# Designing a nanobody against N-acetylmuramoyl-L-alanine amidase

Our target is N-acetylmuramoyl-L-alanine amidase.

Target sequence: MPSRRNLLKTIGAAGTAGLGAVAFSGTAAAKPTVHWQPADSSNYTAADRGAGLIDWVIIHTVQGSASSAANWFQDPDADVSAHYIVAEDGYKYQSVSDINIAWHAGDWDYNKYSVGIEHGGYVSGTYEEAQYEASAKLASWLCDQYGVPKQHPTSVPSDAANPANGGIIGHSQVPSSSHTDPGSNWDWDHYIDLVNSY

Starting nanobody: EVKLVESGGGLVQPGGSLRLSCAASGFPVSFSDMGWYRQTPGKQRDLVADINYDGGENYGDSVKGRFTISRDNTKNTVYLQMNSLKPEDTAVYYCARITLGRGYPKIYWGQGTQVTVSS

A model of the two together, with the target as the first chain:
Amino acid sequence: MPSRRNLLKTIGAAGTAGLGAVAFSGTAAAKPTVHWQPADSSNYTAADRGAGLIDWVIIHTVQGSASSAANWFQDPDADVSAHYIVAEDGYKYQSVSDINIAWHAGDWDYNKYSVGIEHGGYVSGTYEEAQYEASAKLASWLCDQYGVPKQHPTSVPSDAANPANGGIIGHSQVPSSSHTDPGSNWDWDHYIDLVNSY
Amino acid sequence: EVKLVESGGGLVQPGGSLRLSCAASGFPVSFSDMGWYRQTPGKQRDLVADINYDGGENYGDSVKGRFTISRDNTKNTVYLQMNSLKPEDTAVYYCARITLGRGYPKIYWGQGTQVTVSS
Repeated sequence: MPSRRNLLKTIGAAGTAGLGAVAFSGTAAAKPTVHWQPADSSNYTAADRGAGLIDWVIIHTVQGSASSAANWFQDPDADVSAHYIVAEDGYKYQSVSDINIAWHAGDWDYNKYSVGIEHGGYVSGTYEEAQYEASAKLASWLCDQYGVPKQHPTSVPSDAANPANGGIIGHSQVPSSSHTDPGSNWDWDHYIDLVNSY
Repeated sequence: EVKLVESGGGLVQPGGSLRLSCAASGFPVSFSDMGWYRQTPGKQRDLVADINYDGGENYGDSVKGRFTISRDNTKNTVYLQMNSLKPEDTAVYYCARITLGRGYPKIYWGQGTQVTVSS
């Protein structure tokens, strides 16, 4: 299913009327509304990433509130950031532009080739349905924009740059990560079903 | 400014216990990976224990089962409970804040506290 979208991404990168007949069921979905709250520039790496340089969407858990994470990313002492933060009620922040490299994975290559989405709450708690829906709608849009497969692979290669791979993974799946988020309370089947529904 | 202040070190007999404390300021420990390292003269600092911001714990092989790392987010403090102490545990113990950084861990150190286990 998602592998054919990577091929169509390459063909359709020039837009609707590209070089071939690419059938669209409608106009591209608009980016979900986010509250822009920029991270301090010392907490991310400036870059100019386009489609094809983003292979992964990485799911994180804040271990606190979404607003506290958004504020923390503005502190120059943080040494971390993520692109987006989704609160329990579905409210969304964006702290780092998609073209820039947020510092979220603990692995430089996975940072370079990914978009990070934080989720308010705790790995020990439950994730709210409004949160799943808001996050999945955002992730679906990101997957469509950058050609990320709408799948959750259980095996993740050490080479983050391999374009034959990609998908939506947890922070715990990053090969060099010692972090456990989003943890066993995150319902991957439900989340991926939602991502594919938008 | 990030600051880490260790306390609780001292002289203890073999088999004894100590609890080290690390009072942190300038950042919330709840958003950081935290650790304890130790150093003997002429050696590099060795990992003793760390605790991820999500609660995952790791221990060096020589201390597993004897030492416990913990944190109190309301006091912004990290602890190392050291039980069944041995002379080879004698070292300066350092609190550490470990950040993800660009993708290579960055470590902020405290001043250290001396633990001496003498027979």

Every structure here is a computed model, and every binding outcome is a prediction rather than a measurement.

## 1. D33→Y, N52→T

The way I read the prediction, D33→Y with N52→T is a large loss for binding. In the starting design, our baseline, binder D33 hydrogen-bonds to target H179, and binder N52 to target S178. The candidate cannot be placed reliably. Perhaps tyrosine is too bulky to replace aspartate here, but the changes come together.

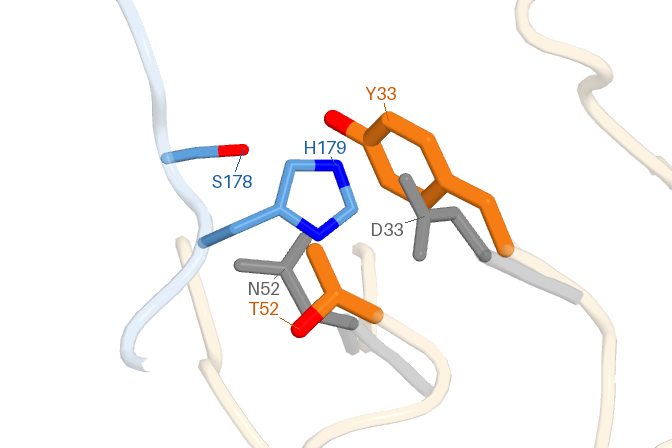
D33→Y and N52→T near target S178 and H179, with old side chains gray, new ones orange and target residues blue. Here and below, any dashes link polar atoms that lie close in one sampled model; some don't hold up in repeat predictions, and the text doesn't count them.

## 2. D54→I, T99→N, K106→R

D54→I, T99→N and K106→R give what is predicted to be a far poorer binder than the baseline. Binder D54 normally hydrogen-bonds to target T180, while target D79 receives a hydrogen bond from binder T99 and a salt bridge from binder K106. No dependable complex emerges. I suspect isoleucine, whose side chain cannot hydrogen-bond.

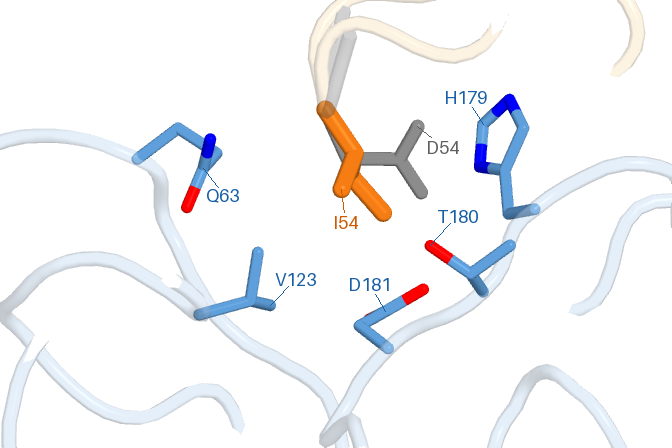
D54→I near target H179, T180 and D181.

## 3. P28→Y, F31→I, G101→D

Predicted binding with P28→Y, F31→I and G101→D is much weaker than the baseline's. Binder P28 and F31 originally rest against target W72, and binder G101 bonds backbone to backbone with target D79. The new arrangement is uncertain, though an aspartate beside that acidic residue could be repelled.

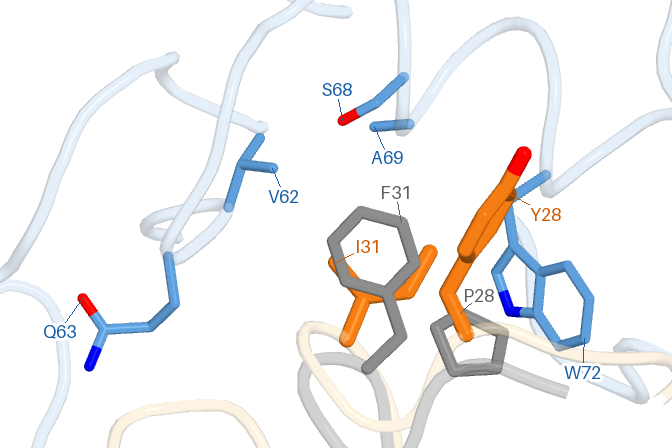
F31→I and P28→Y near target V62, S68 and W72.

## 4. S32→N, N52→T, Y53→Q

With S32→N, N52→T and Y53→Q, predicted binding improves, and we have a new baseline. In CDR2, binder Q53 trades tyrosine's hydrogen bonds with target T61 and D181 for one with the target's V62 backbone, still leaning on target Q63. Binder T52 gives up hydrogen bonding to target S178, and binder N32 only grazes target W72. These contacts don't readily explain the gain.

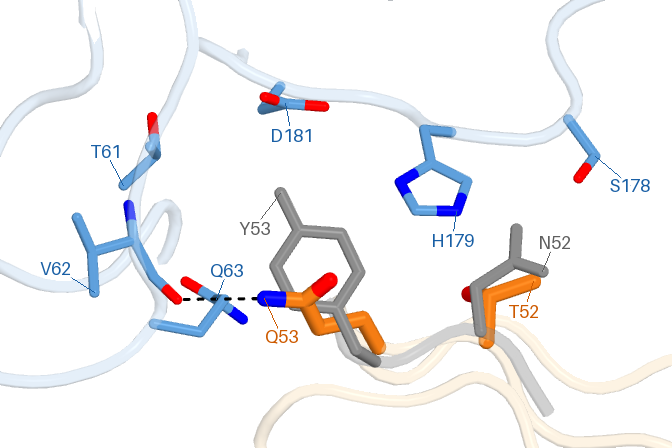
Y53→Q and N52→T near target V62, Q63 and S178.

## 5. Q53→Y, L100→F, Y104→P

As I see it, Q53→Y, L100→F and Y104→P add up to a large predicted loss. Binder Y53 recovers its earlier contacts, but in CDR3, F100 keeps target G106 while losing leucine's packing on target V80 and H104. The loop's backbone also loses hydrogen bonds to target D79 and N111. Proline restricts backbone shape, so it may be distorting the loop.

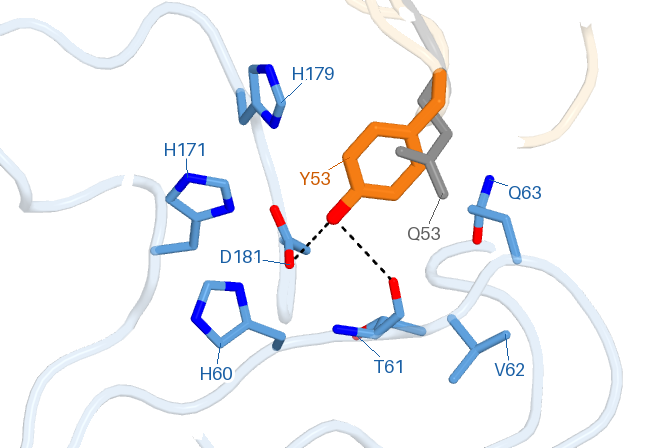
Q53→Y near target T61, Q63, H179 and D181.

## 6. Q53→W, G101→A, Y104→P

Put Q53→W, G101→A and Y104→P in the binder, and we expect far poorer binding than the baseline's. Binder Q53 and G101 normally bond to the target backbone at V62 and D79. The candidate finds no convincing fit, so crowding by tryptophan and a stiffer CDR3 are only guesses.

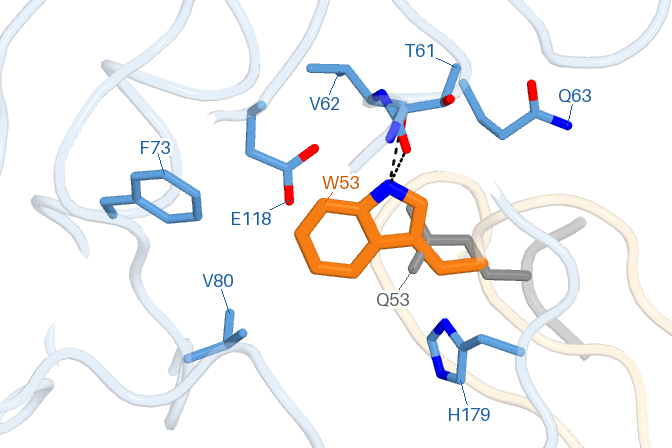
Q53→W near target V62, Q63 and H179.

## 7. Q53→I, L100→I

Modelled binding strength with Q53→I and L100→I seems level with the baseline, which we keep. Binder I53 exchanges the hydrogen bond to target V62 for packing against target H179. Binder I100 still meets target V80 and H104, but leaves G106. Nonpolar contact may roughly offset what is lost.

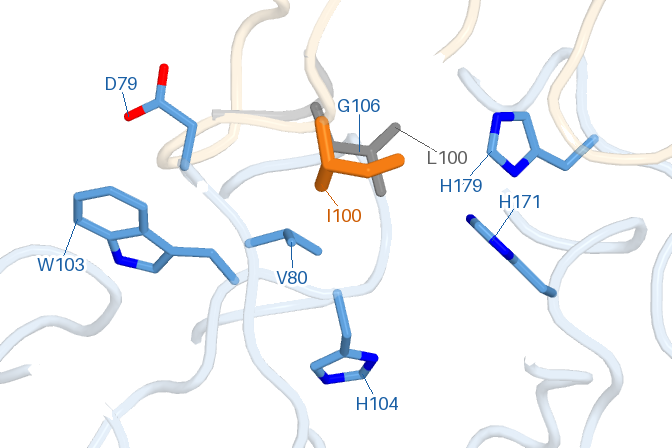
L100→I near target V80, H104 and G106.

## 8. F31→L, T99→N, L100→T

With F31→L, T99→N and L100→T, predicted binding deteriorates. Binder F31 spans target V62, S68, A69 and W72, whereas leucine reaches only W72. Binder T100 loses the packing on target V80 and H104, although binder N99 bonds to the target backbone at A78 and D79. My inference is that the smaller side chains cover too little surface.

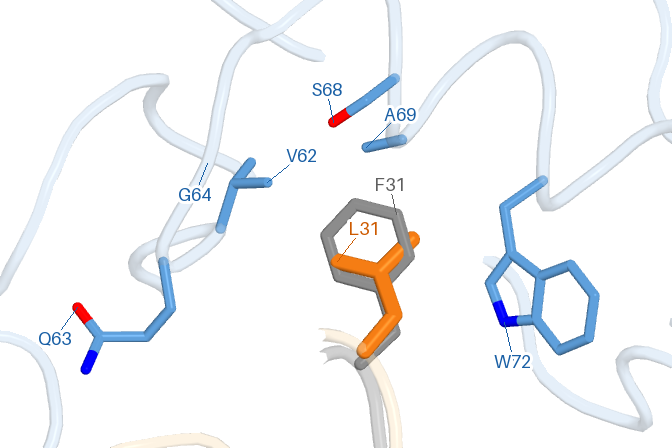
F31→L near target V62, S68, A69 and W72.

## 9. G56→N, R102→Q

I read G56→N with R102→Q as a predicted gain, and both are carried forward. Where glycine has no lasting contact, binder N56 hydrogen-bonds to the target's S178 backbone and rests on target T180. Binder Q102 preserves arginine's packing against target W103 and W108 and adds a hydrogen bond to target T45. Binder Y104 also settles against target W108. Either amide, able to donate and accept hydrogen bonds, could be responsible.

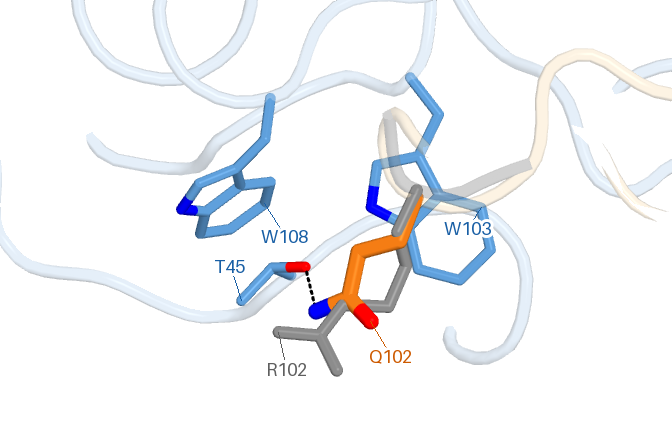
R102→Q near target T45, W103 and W108.

## 10. G103→H, P105→Q

G103→H and P105→Q are expected to make a poorer binder than the baseline. Binder H103 presses against target W108, which glycine only brushes, but binder Y104 loses its place on that ring. Binder Q105 loses proline's faint contact with target G106. Histidine may simply displace a useful neighbour.

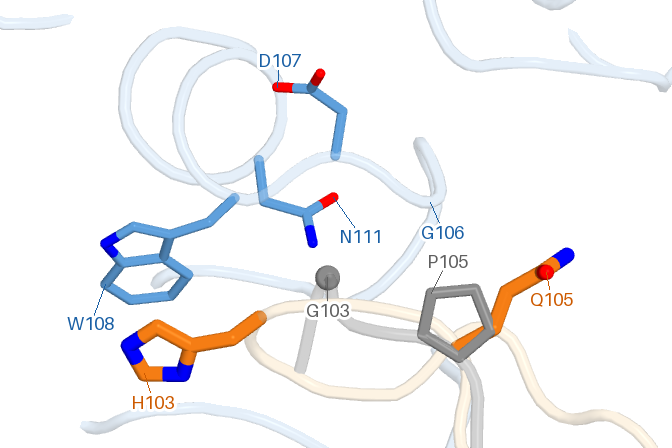
G103→H and P105→Q near target G106 and W108.

## 11. G26→M, R97→A

Computed binding strength with G26→M and R97→A falls far below the baseline's. Binder G26 only skims target W72 and D75, but binder R97 hydrogen-bonds to the target backbone at D77 and A78. Alanine's side chain cannot do that, which is a plausible cause, though we have no trustworthy structure to check.

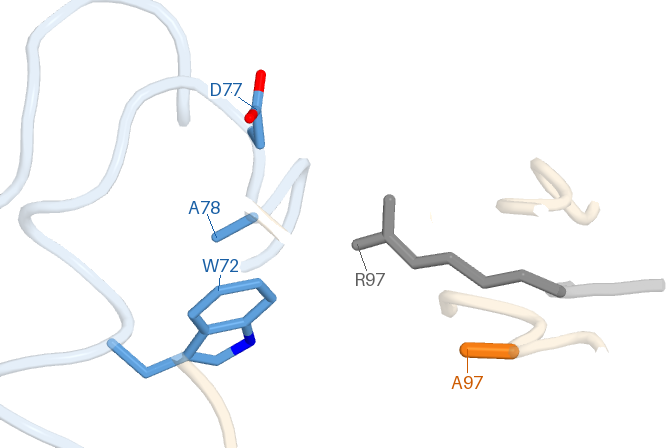
R97→A near target W72, D77 and A78.

## 12. Q53→N, L100→F, G101→K

With Q53→N, L100→F and G101→K, predicted binding improves, and all three join the baseline. Binder N53 hydrogen-bonds to target H179 in place of V62, and binder F100 retains only target G106. Binder K101 replaces glycine's backbone bond with packing against target D79 and W103. A long, positive side chain plausibly suits this acidic and aromatic patch, but we can't credit lysine alone.

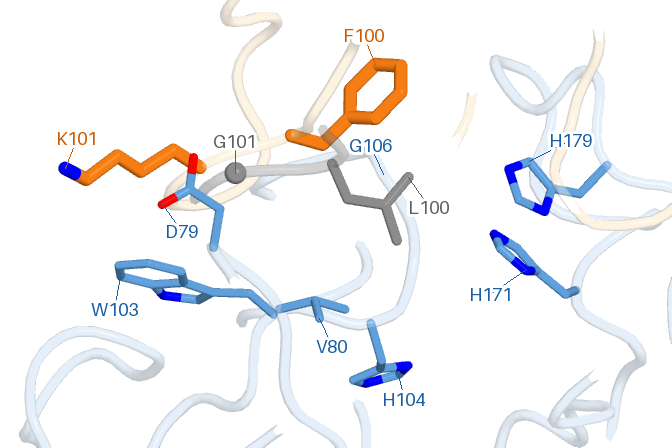
L100→F and G101→K near target D79, W103 and G106.

## 13. N53→Y, F100→T, Q102→G

To my eye, N53→Y, F100→T and Q102→G amount to a predicted loss. Binder Y53 lies against target Q63 and H179 without asparagine's hydrogen bond, while binder T100 still meets target G106. Binder G102 hardly reaches target W103 and W108. A new salt bridge from binder K101 to target D79 apparently fails to compensate.

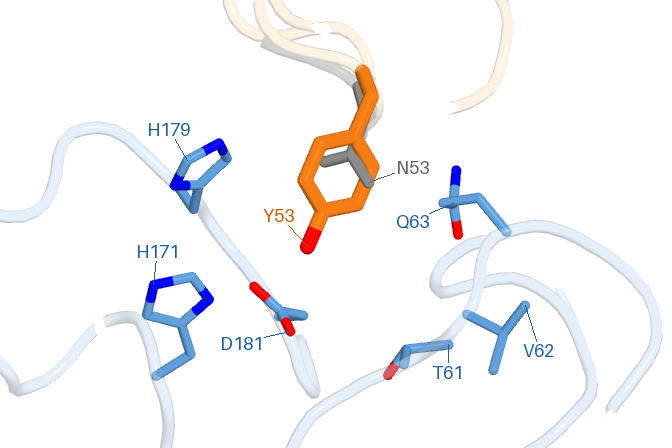
N53→Y near target Q63 and H179.

## 14. K101→G, Q102→G, Y104→P

K101→G, Q102→G and Y104→P yield a binder predicted to be far poorer than the baseline. These positions lose their packing on target D79, W103 and W108, even as binder K106 gains a salt bridge to target D79. Again, I infer that a charge pair cannot replace covering the tryptophans.

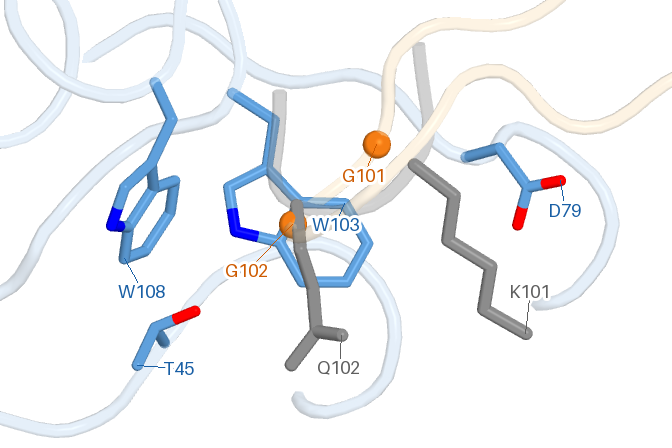
Q102→G and K101→G near target D79, W103 and W108.

## 15. F100→T, K101→G, Y104→P

Predicted binding with F100→T, K101→G and Y104→P is weaker than the baseline's. Binder T100 only brushes target G106, and binder G101 swaps its packing for a backbone hydrogen bond to target N111. Binder positions 102 and 104 both lose target W108. Keeping binder Q102 may soften the loss relative to candidate 14, but position 100 differs too.

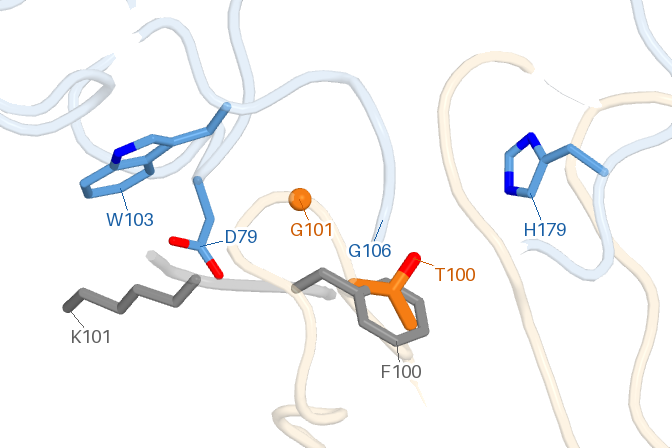
K101→G and F100→T near target D79, W103 and G106, with the old binder laid onto the new pose.

## What this target wants

Our best design is candidate 12, predicted to bind far better than the start, with a confidently modelled interface. It carries S32→N, N52→T, Y53→N, G56→N, L100→F, G101→K and R102→Q.

Final sequence: EVKLVESGGGLVQPGGSLRLSCAASGFPVSFNDMGWYRQTPGKQRDLVADITNDGNENYGDSVKGRFTISRDNTKNTVYLQMNSLKPEDTAVYYCARITFKQGYPKIYWGQGTQVTVSS

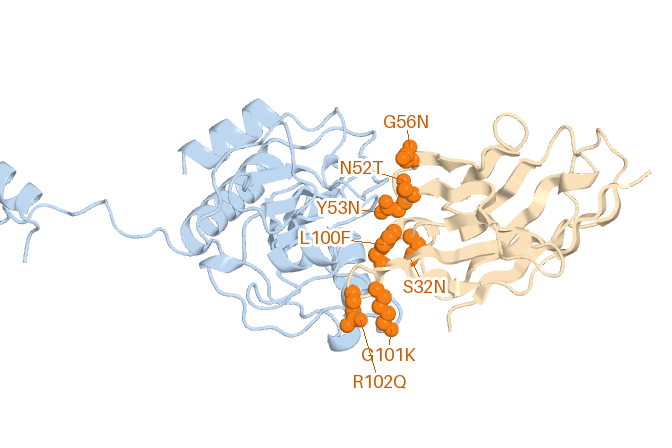
The final complex, with the target pale blue, the binder pale orange and side chains that differ from the start as orange spheres.

So what do the predictions favor, remembering that no change is tested alone? In CDR1, they favor the rings of F27, P28 and F31 against target W72. Along target S178 to D181, they favor compact polar side chains: binder D33, T52, N53, D54 and N56. In CDR3, R97, T99 and Y108 supply hydrogen bonds along target D77 to D79. Binder position 100 takes a sizeable hydrophobic residue, and binder K101, Q102 and Y104 have the reach to cover target W103 and W108.

The predictions lean against proline at binder position 104, threonine at 100, glycine at 102 and large aromatics at 53, each of which recurs in losing candidates. More tentatively, they also discourage shrinking binder F31 or removing the hydrogen-bonding side chains of binder D54 and R97.